# A minibinder on the helical face of a Bradyrhizobium protein

The starting design was a minibinder of 63 residues, folded into four helices. It rested three of them and a loop against a mostly helical surface of its target, a cytochrome c domain-containing protein from Bradyrhizobium.

Target sequence: MTLKNWCAVLAFPAIAATSAMAQSNAPPSSNAKQDAPRLVEVMSLAQIQHLKLWYAGKAKNWDLAAHELRQLTNSLAQAAIFYPSIPISNVTTMKEPLLSVADAIAAGDDRKFAASMRGLSDGCNACHSSMDRSFIVIGVPSGGQPPANQIFAPSGHGRKK

Starting binder sequence: MLEFLRKYSDAQLARFFRFIARLPPKRRIYFLSEVFGIDVDDEVEPPTEEEIEAFRAFLRSLQ

Co-folded model of the target and the binder:
């Protein structure tokens, strides 16, 4: 991880100007609800990413599975960063399930993938339960068809590394 | 983000999320977009020099 890229963007004093004038004439584009995605929208995106991750691994499309896991992890990070009312223990508890799925994908191991996906789903549900949302239950599909218009089978180009 | 999770302990991650929570929402968008490469639809405002230095000091404290 390179900290020098982080520092390439120069700072400017937008904070002072925003706080001084925002309430008078400007549209309220900076209120908290307008400046961050709604949590339900972030979680809806995470749900689709979790579902695609499952079908990608079931089809042994490990490149696609890695892509979907990265996107899911980024969606969960977005939730944690914008909603600090989510207890930090709920956030850090997701680390091990996410990394276990990553390790299974890197190994191309079908059984470890299935087991780690159950652990990931359990982590999702533990957070929902701890936040009084136990009626929201995330699981991997048992049978059935993948999402309608995506082909999850690996392409013929997967021999590169 | 996965690499960040792999690198740091739970305690270090908790400190990171507490640090981020102190920033204005538009600064949090900067970290998502420019540091982690997470696509967000909102405008990006670069951090002040003081915020950059605070983040560097925080990272040094993580070792």
């Amino acid at each position: 991880m390179t900290l020098k890229n982080w520092c390439a963007v120069l700072a400017f004093p937008a904070i002072a100007a925003t706080s001084a004038m925002a309430q008078s004439n400007a549209p309220p584009s900076s209120n908290a609800k307008q400046d961050a995605p709604r949590l339900v929208e972030v979680m809806s995106l995470a749900q689709i990413q979790h579902l695609k991750l499952w079908y990608a691994g079931k089809a042994k499309n490990w490149d696609l599975a890695a892509h979907e896991l990265r996107q899911l992890t980024n969606s969960l990070a977005q939730a944690a960063i914008f909603y600090p009312s989510i207890p930090i223990s709920n956030v850090t508890t997701m680390k091990e399930p996410l990394l276990s799925v990553a390790d299974a994908i890197a190994a191309g191991d079908d059984r470890k993938f299935a087991a780690s996906m159950r652990g990931l789903s359990d982590g999702c549900n533990a957070c929902h339960s701890s936040m009084d949302r136990s009626f929201i239950v995330i699981g991997v599909p048992s049978g059935g068809q993948p999402p309608a218009n995506q082909i999850f089978a690996p392409s013929g180009h997967g021999r590169k590394k | 983000m996965l690499e960040f999770l792999r690198k740091y302990s739970d305690a270090q991650l908790a400190r990171f999320f507490r640090f981020i929570a102190r920033l204005p929402p538009k600064r949090r968008i900067y970290f998502l977009s420019e540091v982690f490469g997470i696509d967000v639809d909102d405008e990006v405002e670069p951090p002040t020099e003081e915020e950059i230095e605070a983040f560097r000091a925080f990272l040094r404290s993580l070792q």

Nothing was measured at the bench: every structure and every effect on binding was a computed prediction.

At one end of the interface, the binder's Met1 and Leu2 covered target Leu69, Thr73 and Ala77. Two salt bridges lay nearby, joining binder Arg6 to target Asp103 and binder Asp10 to target Lys95. From the second helix, binder Phe17 reached a nonpolar patch made of target Ala80, Ile81 and Val91. The third helix leaned on target Ile81 and Phe82, and in the loop beyond it, binder Ile38 met target Asn74.

## The first two helices

The first variant changed phenylalanine 4 to arginine and glutamate 49 to aspartate, and it was predicted to bind worse than the start. Neither binder position had been in steady contact with the target, and the variant could not be placed reliably, so the contacts offered no explanation. The start remained the incumbent, the best design so far and the parent of the next variant.

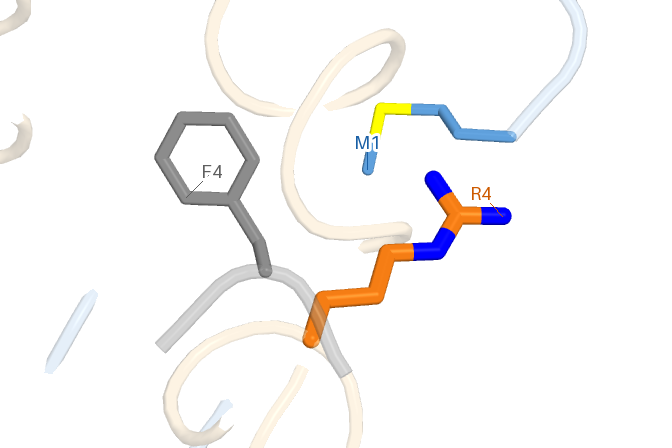
Phenylalanine 4 to arginine, overlaid on the earlier pose near target Met1, with the old side chain in gray, the new one in orange and the target in blue. In every panel, a dashed line is a polar contact in that particular model; the discussion ignores those that don't recur across predictions.

Changing leucine 5 to methionine and isoleucine 29 to alanine left predicted binding about where it was. The leucine had only brushed the target, whereas methionine lay against target Lys95 and Leu98, with a backbone hydrogen bond to that lysine. The smaller alanine still reached target Phe82. Contacts came and went elsewhere as the binder shifted, and the pair was not kept.

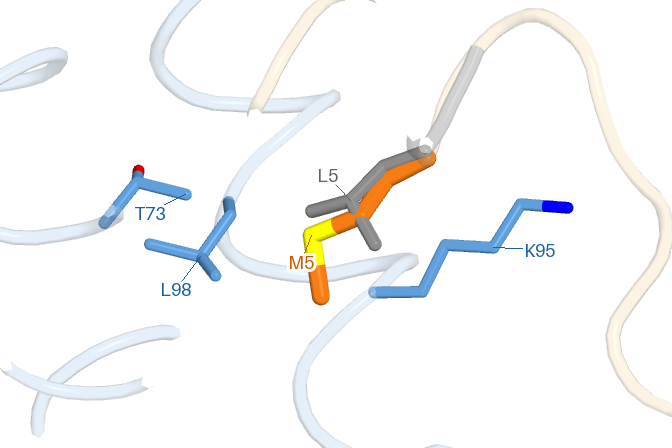
Leucine 5 to methionine beside target Thr73, Lys95 and Leu98, with the old binder overlaid on the new pose.

Phenylalanine 17 to tyrosine, tried alone, was expected neither to help nor to hurt. Both rings sat against target Ala80, Ile81 and Val91, which suggested that this patch could accommodate an added hydroxyl. The incumbent retained its phenylalanine.

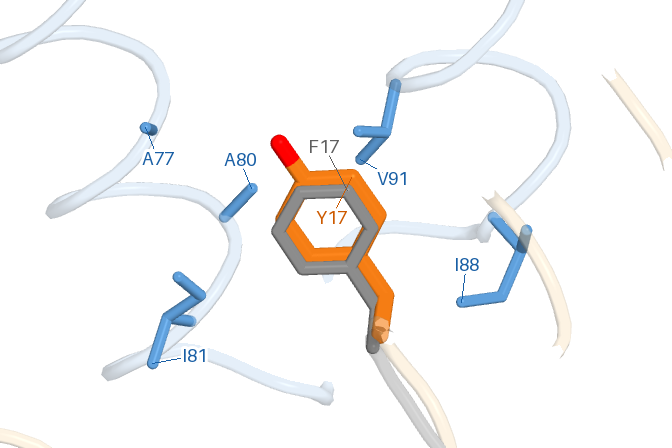
Phenylalanine 17 to tyrosine among target Ala80, Ile81, Ile88 and Val91, with the old binder overlaid on the new pose.

## The third and fourth helices

With lysine 26 to methionine and leucine 32 to arginine, the design was predicted to bind about as well as the incumbent. Binder position 26 only grazed the target in either form. Binder Leu32 had touched target Gln78, Ile81 and Phe82; arginine kept Ile81, gave up Phe82 and formed a hydrogen bond to Gln78. Polar contact may have offset the lost packing, and neither replacement was adopted.

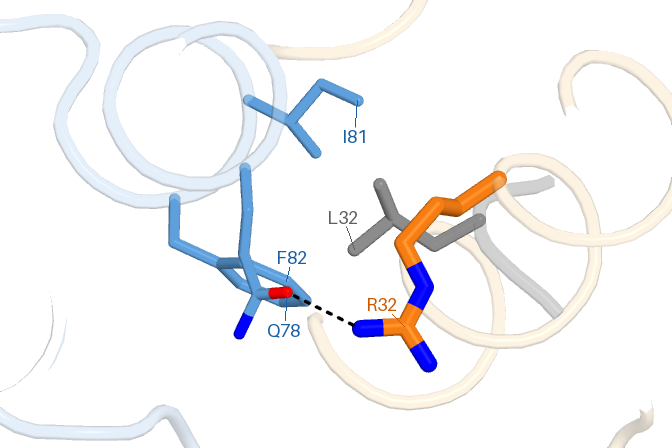
Leucine 32 to arginine beside target Gln78, Ile81 and Phe82.

Phenylalanine 55 to valine also made little difference to predicted binding. This position in the binder's fourth helix had no lasting contact with the target before or after. The shifted binder picked up some packing on target Leu98 and Phe82, but the incumbent stood.

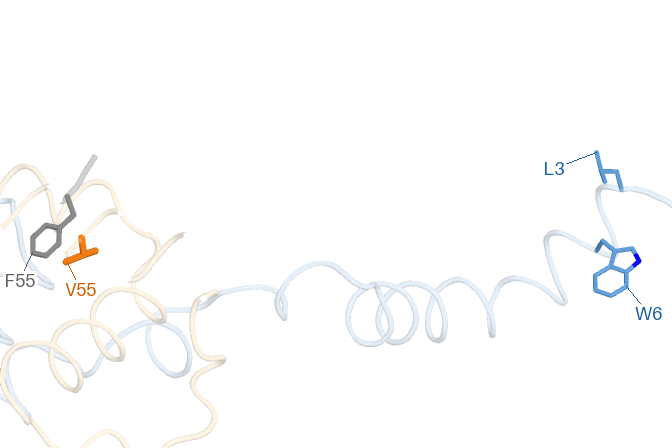
Phenylalanine 55 to valine, shown with target Leu3 and Trp6.

## The patch around target Ala80 and Val91

A variant combining leucine 2 to glutamine with phenylalanine 17 to tyrosine was predicted to bind worse. It had no dependable pose and was set aside. Because the tyrosine alone had been neutral, suspicion fell on the glutamine, by itself or in combination. Binder Leu2 had rested on target Leu69 and Thr73, where a polar amide was plausibly a poor substitute for a nonpolar side chain.

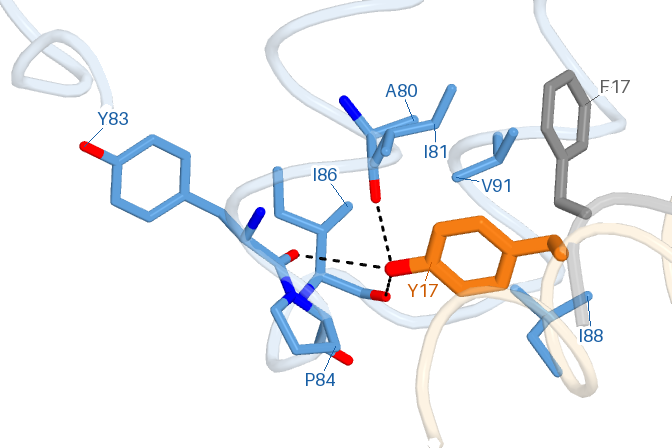
Phenylalanine 17 to tyrosine, with target residues including Ala80, Ile81, Ile88 and Val91.

Phenylalanine 17 to glycine, together with glutamate 51 to asparagine, was expected to hurt greatly. Binder Glu51 had made no stable target contact, while the ring of Phe17 had covered target Ala80, Ile81 and Val91. Glycine removed that ring and may also have loosened the helix. This seemed the likelier cause, although the replacements were not separated and the discarded variant's placement was uncertain.

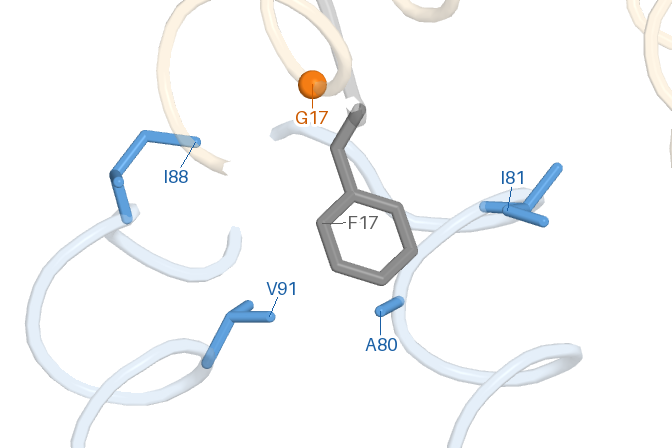
Phenylalanine 17 to glycine opposite target Ala80, Ile81, Ile88 and Val91.

## The third helix and target Phe82

Predicted binding worsened when tyrosine 30 was changed to lysine and arginine 56 to lysine. Neither binder position engaged the target in either design, yet the pose moved and binder Leu32 lost target Phe82. An indirect effect on the binder's fold or seating was possible. The incumbent was unchanged.

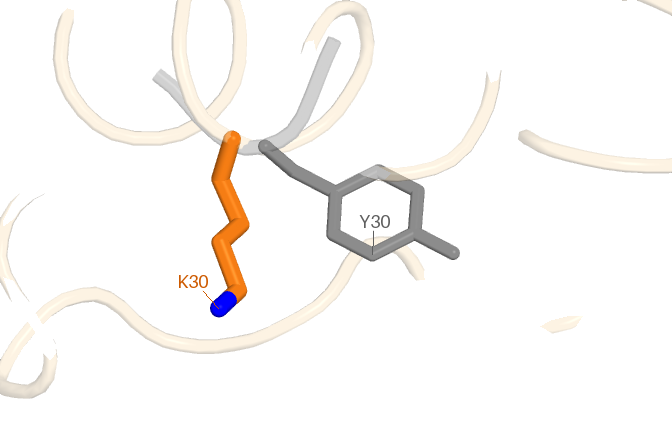
Tyrosine 30 to lysine, with the old binder overlaid on the new pose and no target residue near enough to draw.

Next came proline 25 to isoleucine and serine 33 to tyrosine, a pair that was expected to help. The proline had only skimmed target Asp35 and Phe82, whereas isoleucine settled against the Phe82 ring, a natural partner for a branched nonpolar side chain. Binder position 33 formed no steady contact either way, and binder Leu2 gained target Leu98. The isoleucine offered the more direct explanation, without being tested alone. Both replacements entered the new incumbent.

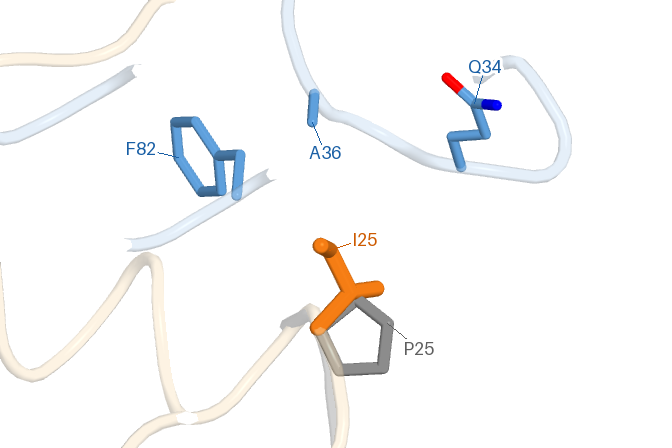
Proline 25 to isoleucine near target Gln34, Ala36 and Phe82, with the old binder overlaid on the new pose.

On that background, tyrosine 33 to histidine was predicted to be roughly neutral. Neither ring held a contact with the target, suggesting that the preceding gain did not specifically require tyrosine. The incumbent kept Tyr33.

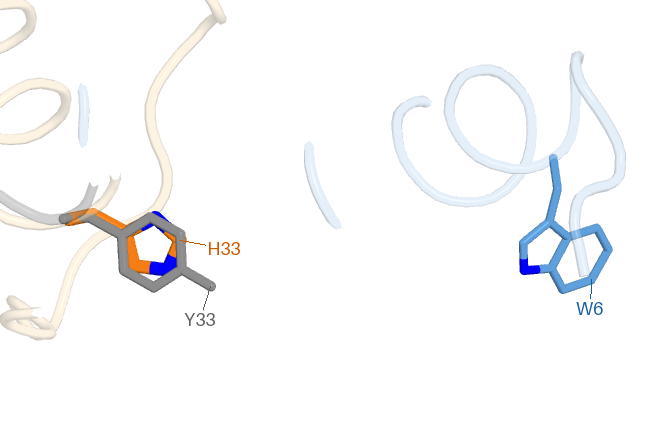
Tyrosine 33 to histidine, shown with target Trp6.

## The two flanks of the interface

Changing arginine 6 to phenylalanine was expected to hurt. Both side chains lay against target Leu99, but only arginine could form the salt bridge to target Asp103. Binder Leu2 also lost a contact with target Arg70. This single replacement, which was dropped, suggested that nonpolar bulk could not stand in for the charge pair.

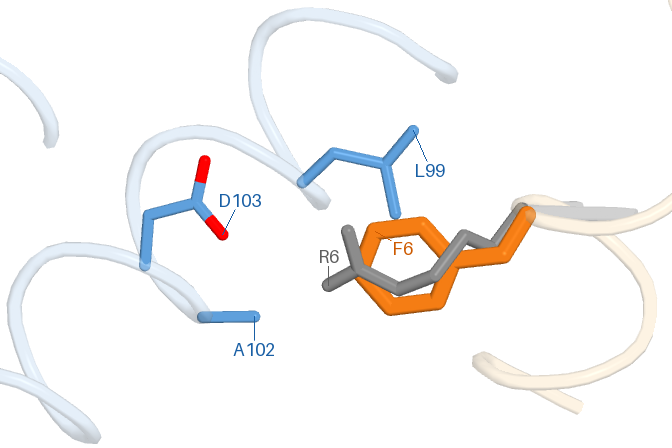
Arginine 6 to phenylalanine beside target Leu99, Ala102 and Asp103.

Returning isoleucine 25 to proline while changing glutamate 34 to proline gave a variant predicted to bind worse. The restored Pro25 did reach target Phe82, but binder Leu32 lost that ring and binder Leu2 lost target Leu98. Binder Glu34 had only a glancing contact with target Leu3, and its replacement had no steady partner. Lacking a backbone amide hydrogen, Pro34 may have disturbed the third helix, though the two effects could not be separated. Neither proline was kept.

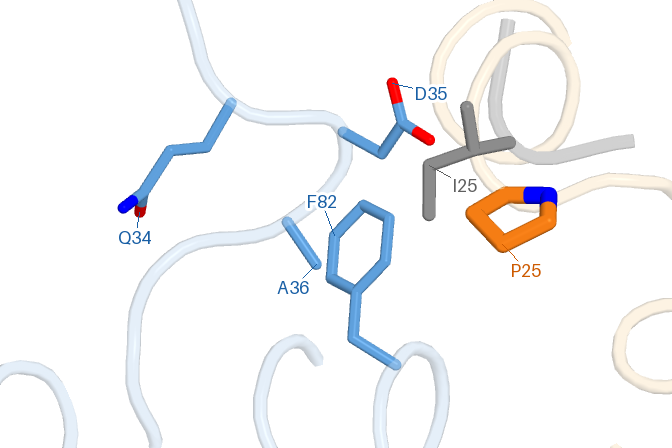
Isoleucine 25 to proline near target Gln34, Asp35, Ala36 and Phe82.

## The loop after the third helix

The variant with aspartate 42 to valine and proline 46 to glutamate was predicted to bind better. Binder Asp42 had hardly reached target Asn31, while valine rested against target Asp35. Removing a negative charge near that aspartate and adding some packing could both have contributed. Binder position 46 made no lasting target contact, although an effect on loop shape remained possible. This variant became the incumbent.

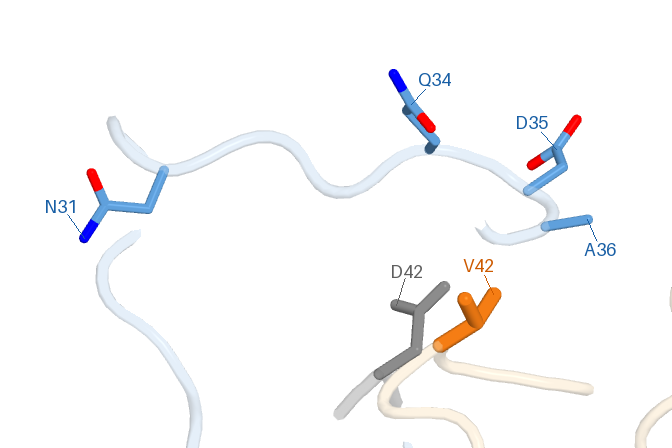
Aspartate 42 to valine beside target Asn31, Gln34, Asp35 and Ala36.

For isoleucine 38 to glutamine with glutamate 45 to glutamine, the prediction was far worse binding. In the incumbent, Ile38 lay across target Asn74 and Gln78. Glutamine kept the first contact and made a hydrogen bond to the second, but binder Val40 lost target Phe82. Binder position 45 had no steady partner in either form. The pair was rejected, perhaps because one hydrogen bond could not make up for a less snugly packed loop.

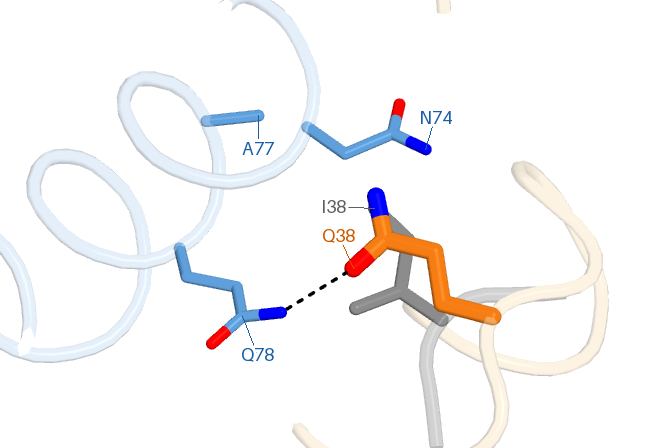
Isoleucine 38 to glutamine against target Asn74, Ala77 and Gln78.

## The target backbone around Pro84

Alanine 21 to arginine, on its own, was expected to help. The alanine had simply touched target Pro84. Arginine preserved that contact and added hydrogen bonds to the backbone of target Ala80, Pro84 and Ile86. Its long side chain, tipped with several hydrogen bond donors, appeared well suited to the carbonyl oxygens exposed where the target's helix gave way to a loop. Arg21 was carried forward into the incumbent.

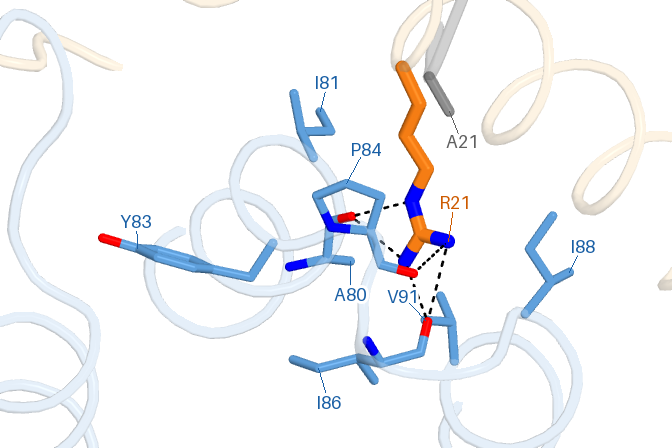
Alanine 21 to arginine, with target residues including Ala80, Pro84 and Ile86.

## Along the target's helices

Aspartate 10 to serine and isoleucine 38 to valine were together expected to hurt. Binder Asp10 had rested on target Thr92 and paired with target Lys95; the uncharged serine scarcely reached either. Valine still met target Asn74 and Gln78, so the lost salt bridge was the more visible cost, though not an isolated one. Despite new packing by binder Leu13 and Leu32, the incumbent stayed.

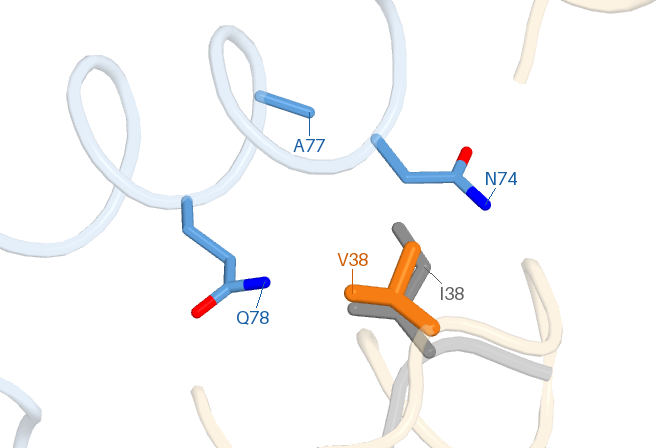
Isoleucine 38 to valine beside target Asn74, Ala77 and Gln78.

Pairing isoleucine 38 to valine with valine 40 to serine also produced a design predicted to bind worse. Binder Val40 had nestled among target Pro37, Gln78 and Phe82, and the small polar serine held none of them. Binder Val38 now only grazed target Asn74, and binder Ile25 lost target Phe82. The loop seemed to need nonpolar bulk across these two positions, and both replacements were left behind.

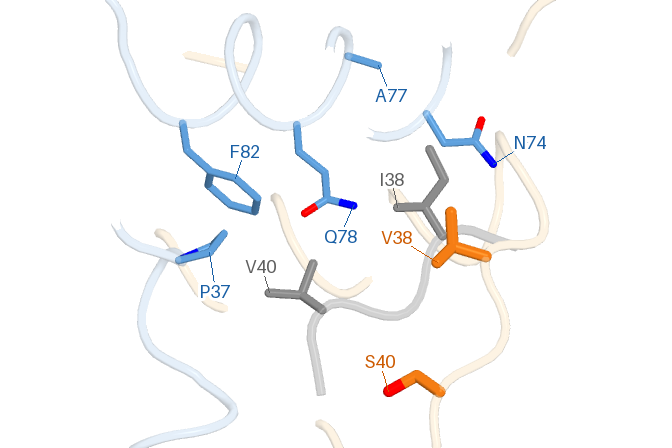
Isoleucine 38 to valine and valine 40 to serine near target Pro37, Asn74, Gln78 and Phe82.

With aspartate 10 to serine and phenylalanine 17 to isoleucine, the variant was predicted to bind far worse. The salt bridge to target Lys95 again disappeared. Isoleucine touched target Ile88 and Val91 but gave up Ala80 and Ile81, and added packing by binder Leu5 and Leu13 did not compensate. The decline exceeded that of the earlier Ser10 variant, suggesting an extra cost for losing the ring, although neither replacement was tried alone. The incumbent was retained.

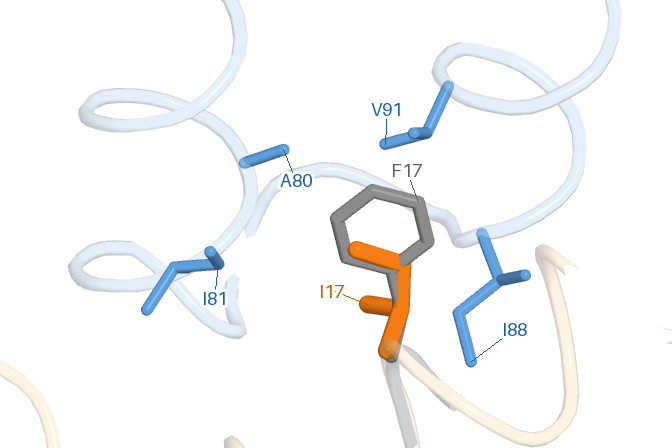
Phenylalanine 17 to isoleucine among target Ala80, Ile81, Ile88 and Val91.

## The whole interface

The best design overall was the incumbent established by alanine 21 to arginine. It also carried proline 25 to isoleucine, serine 33 to tyrosine, aspartate 42 to valine and proline 46 to glutamate. It was predicted to bind far better than the start, and its interface was modelled with confidence.

Final binder sequence: MLEFLRKYSDAQLARFFRFIRRLPIKRRIYFLYEVFGIDVDVEVEEPTEEEIEAFRAFLRSLQ

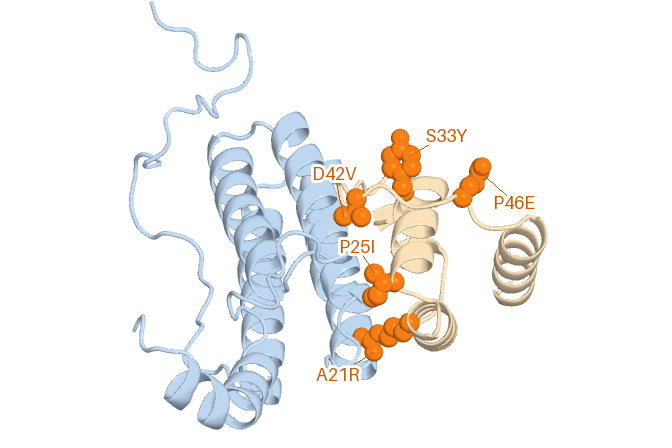
The final complex, with the target in pale blue, the binder in pale orange and the side chains that differ from the start as orange spheres.

The predictions favored a binder with a nonpolar center. That meant an aromatic ring at position 17 over target Ala80, Ile81 and Val91, with binder Ile25, Leu32 and Val40 gathered around target Phe82. Binder Leu2, Ile38 and Val42 extended the packing outward. Around this center, they favored polar side chains with specific partners: binder Arg21 for the target backbone near Pro84, binder Arg6 for target Asp103 and binder Asp10 for target Lys95. The evidence was most direct for the two arginines, each tested by a single replacement.

The predictions disfavored variants that broke either salt bridge, removed the ring at binder position 17, put polar side chains at positions 2, 38 or 40, or placed proline at position 34, although most of those warnings came from paired replacements. Even positions without target contacts were not always safe to change. A new hydrogen bond was not enough by itself either: the arginine that improved predicted binding added its bonds while keeping the packing already there.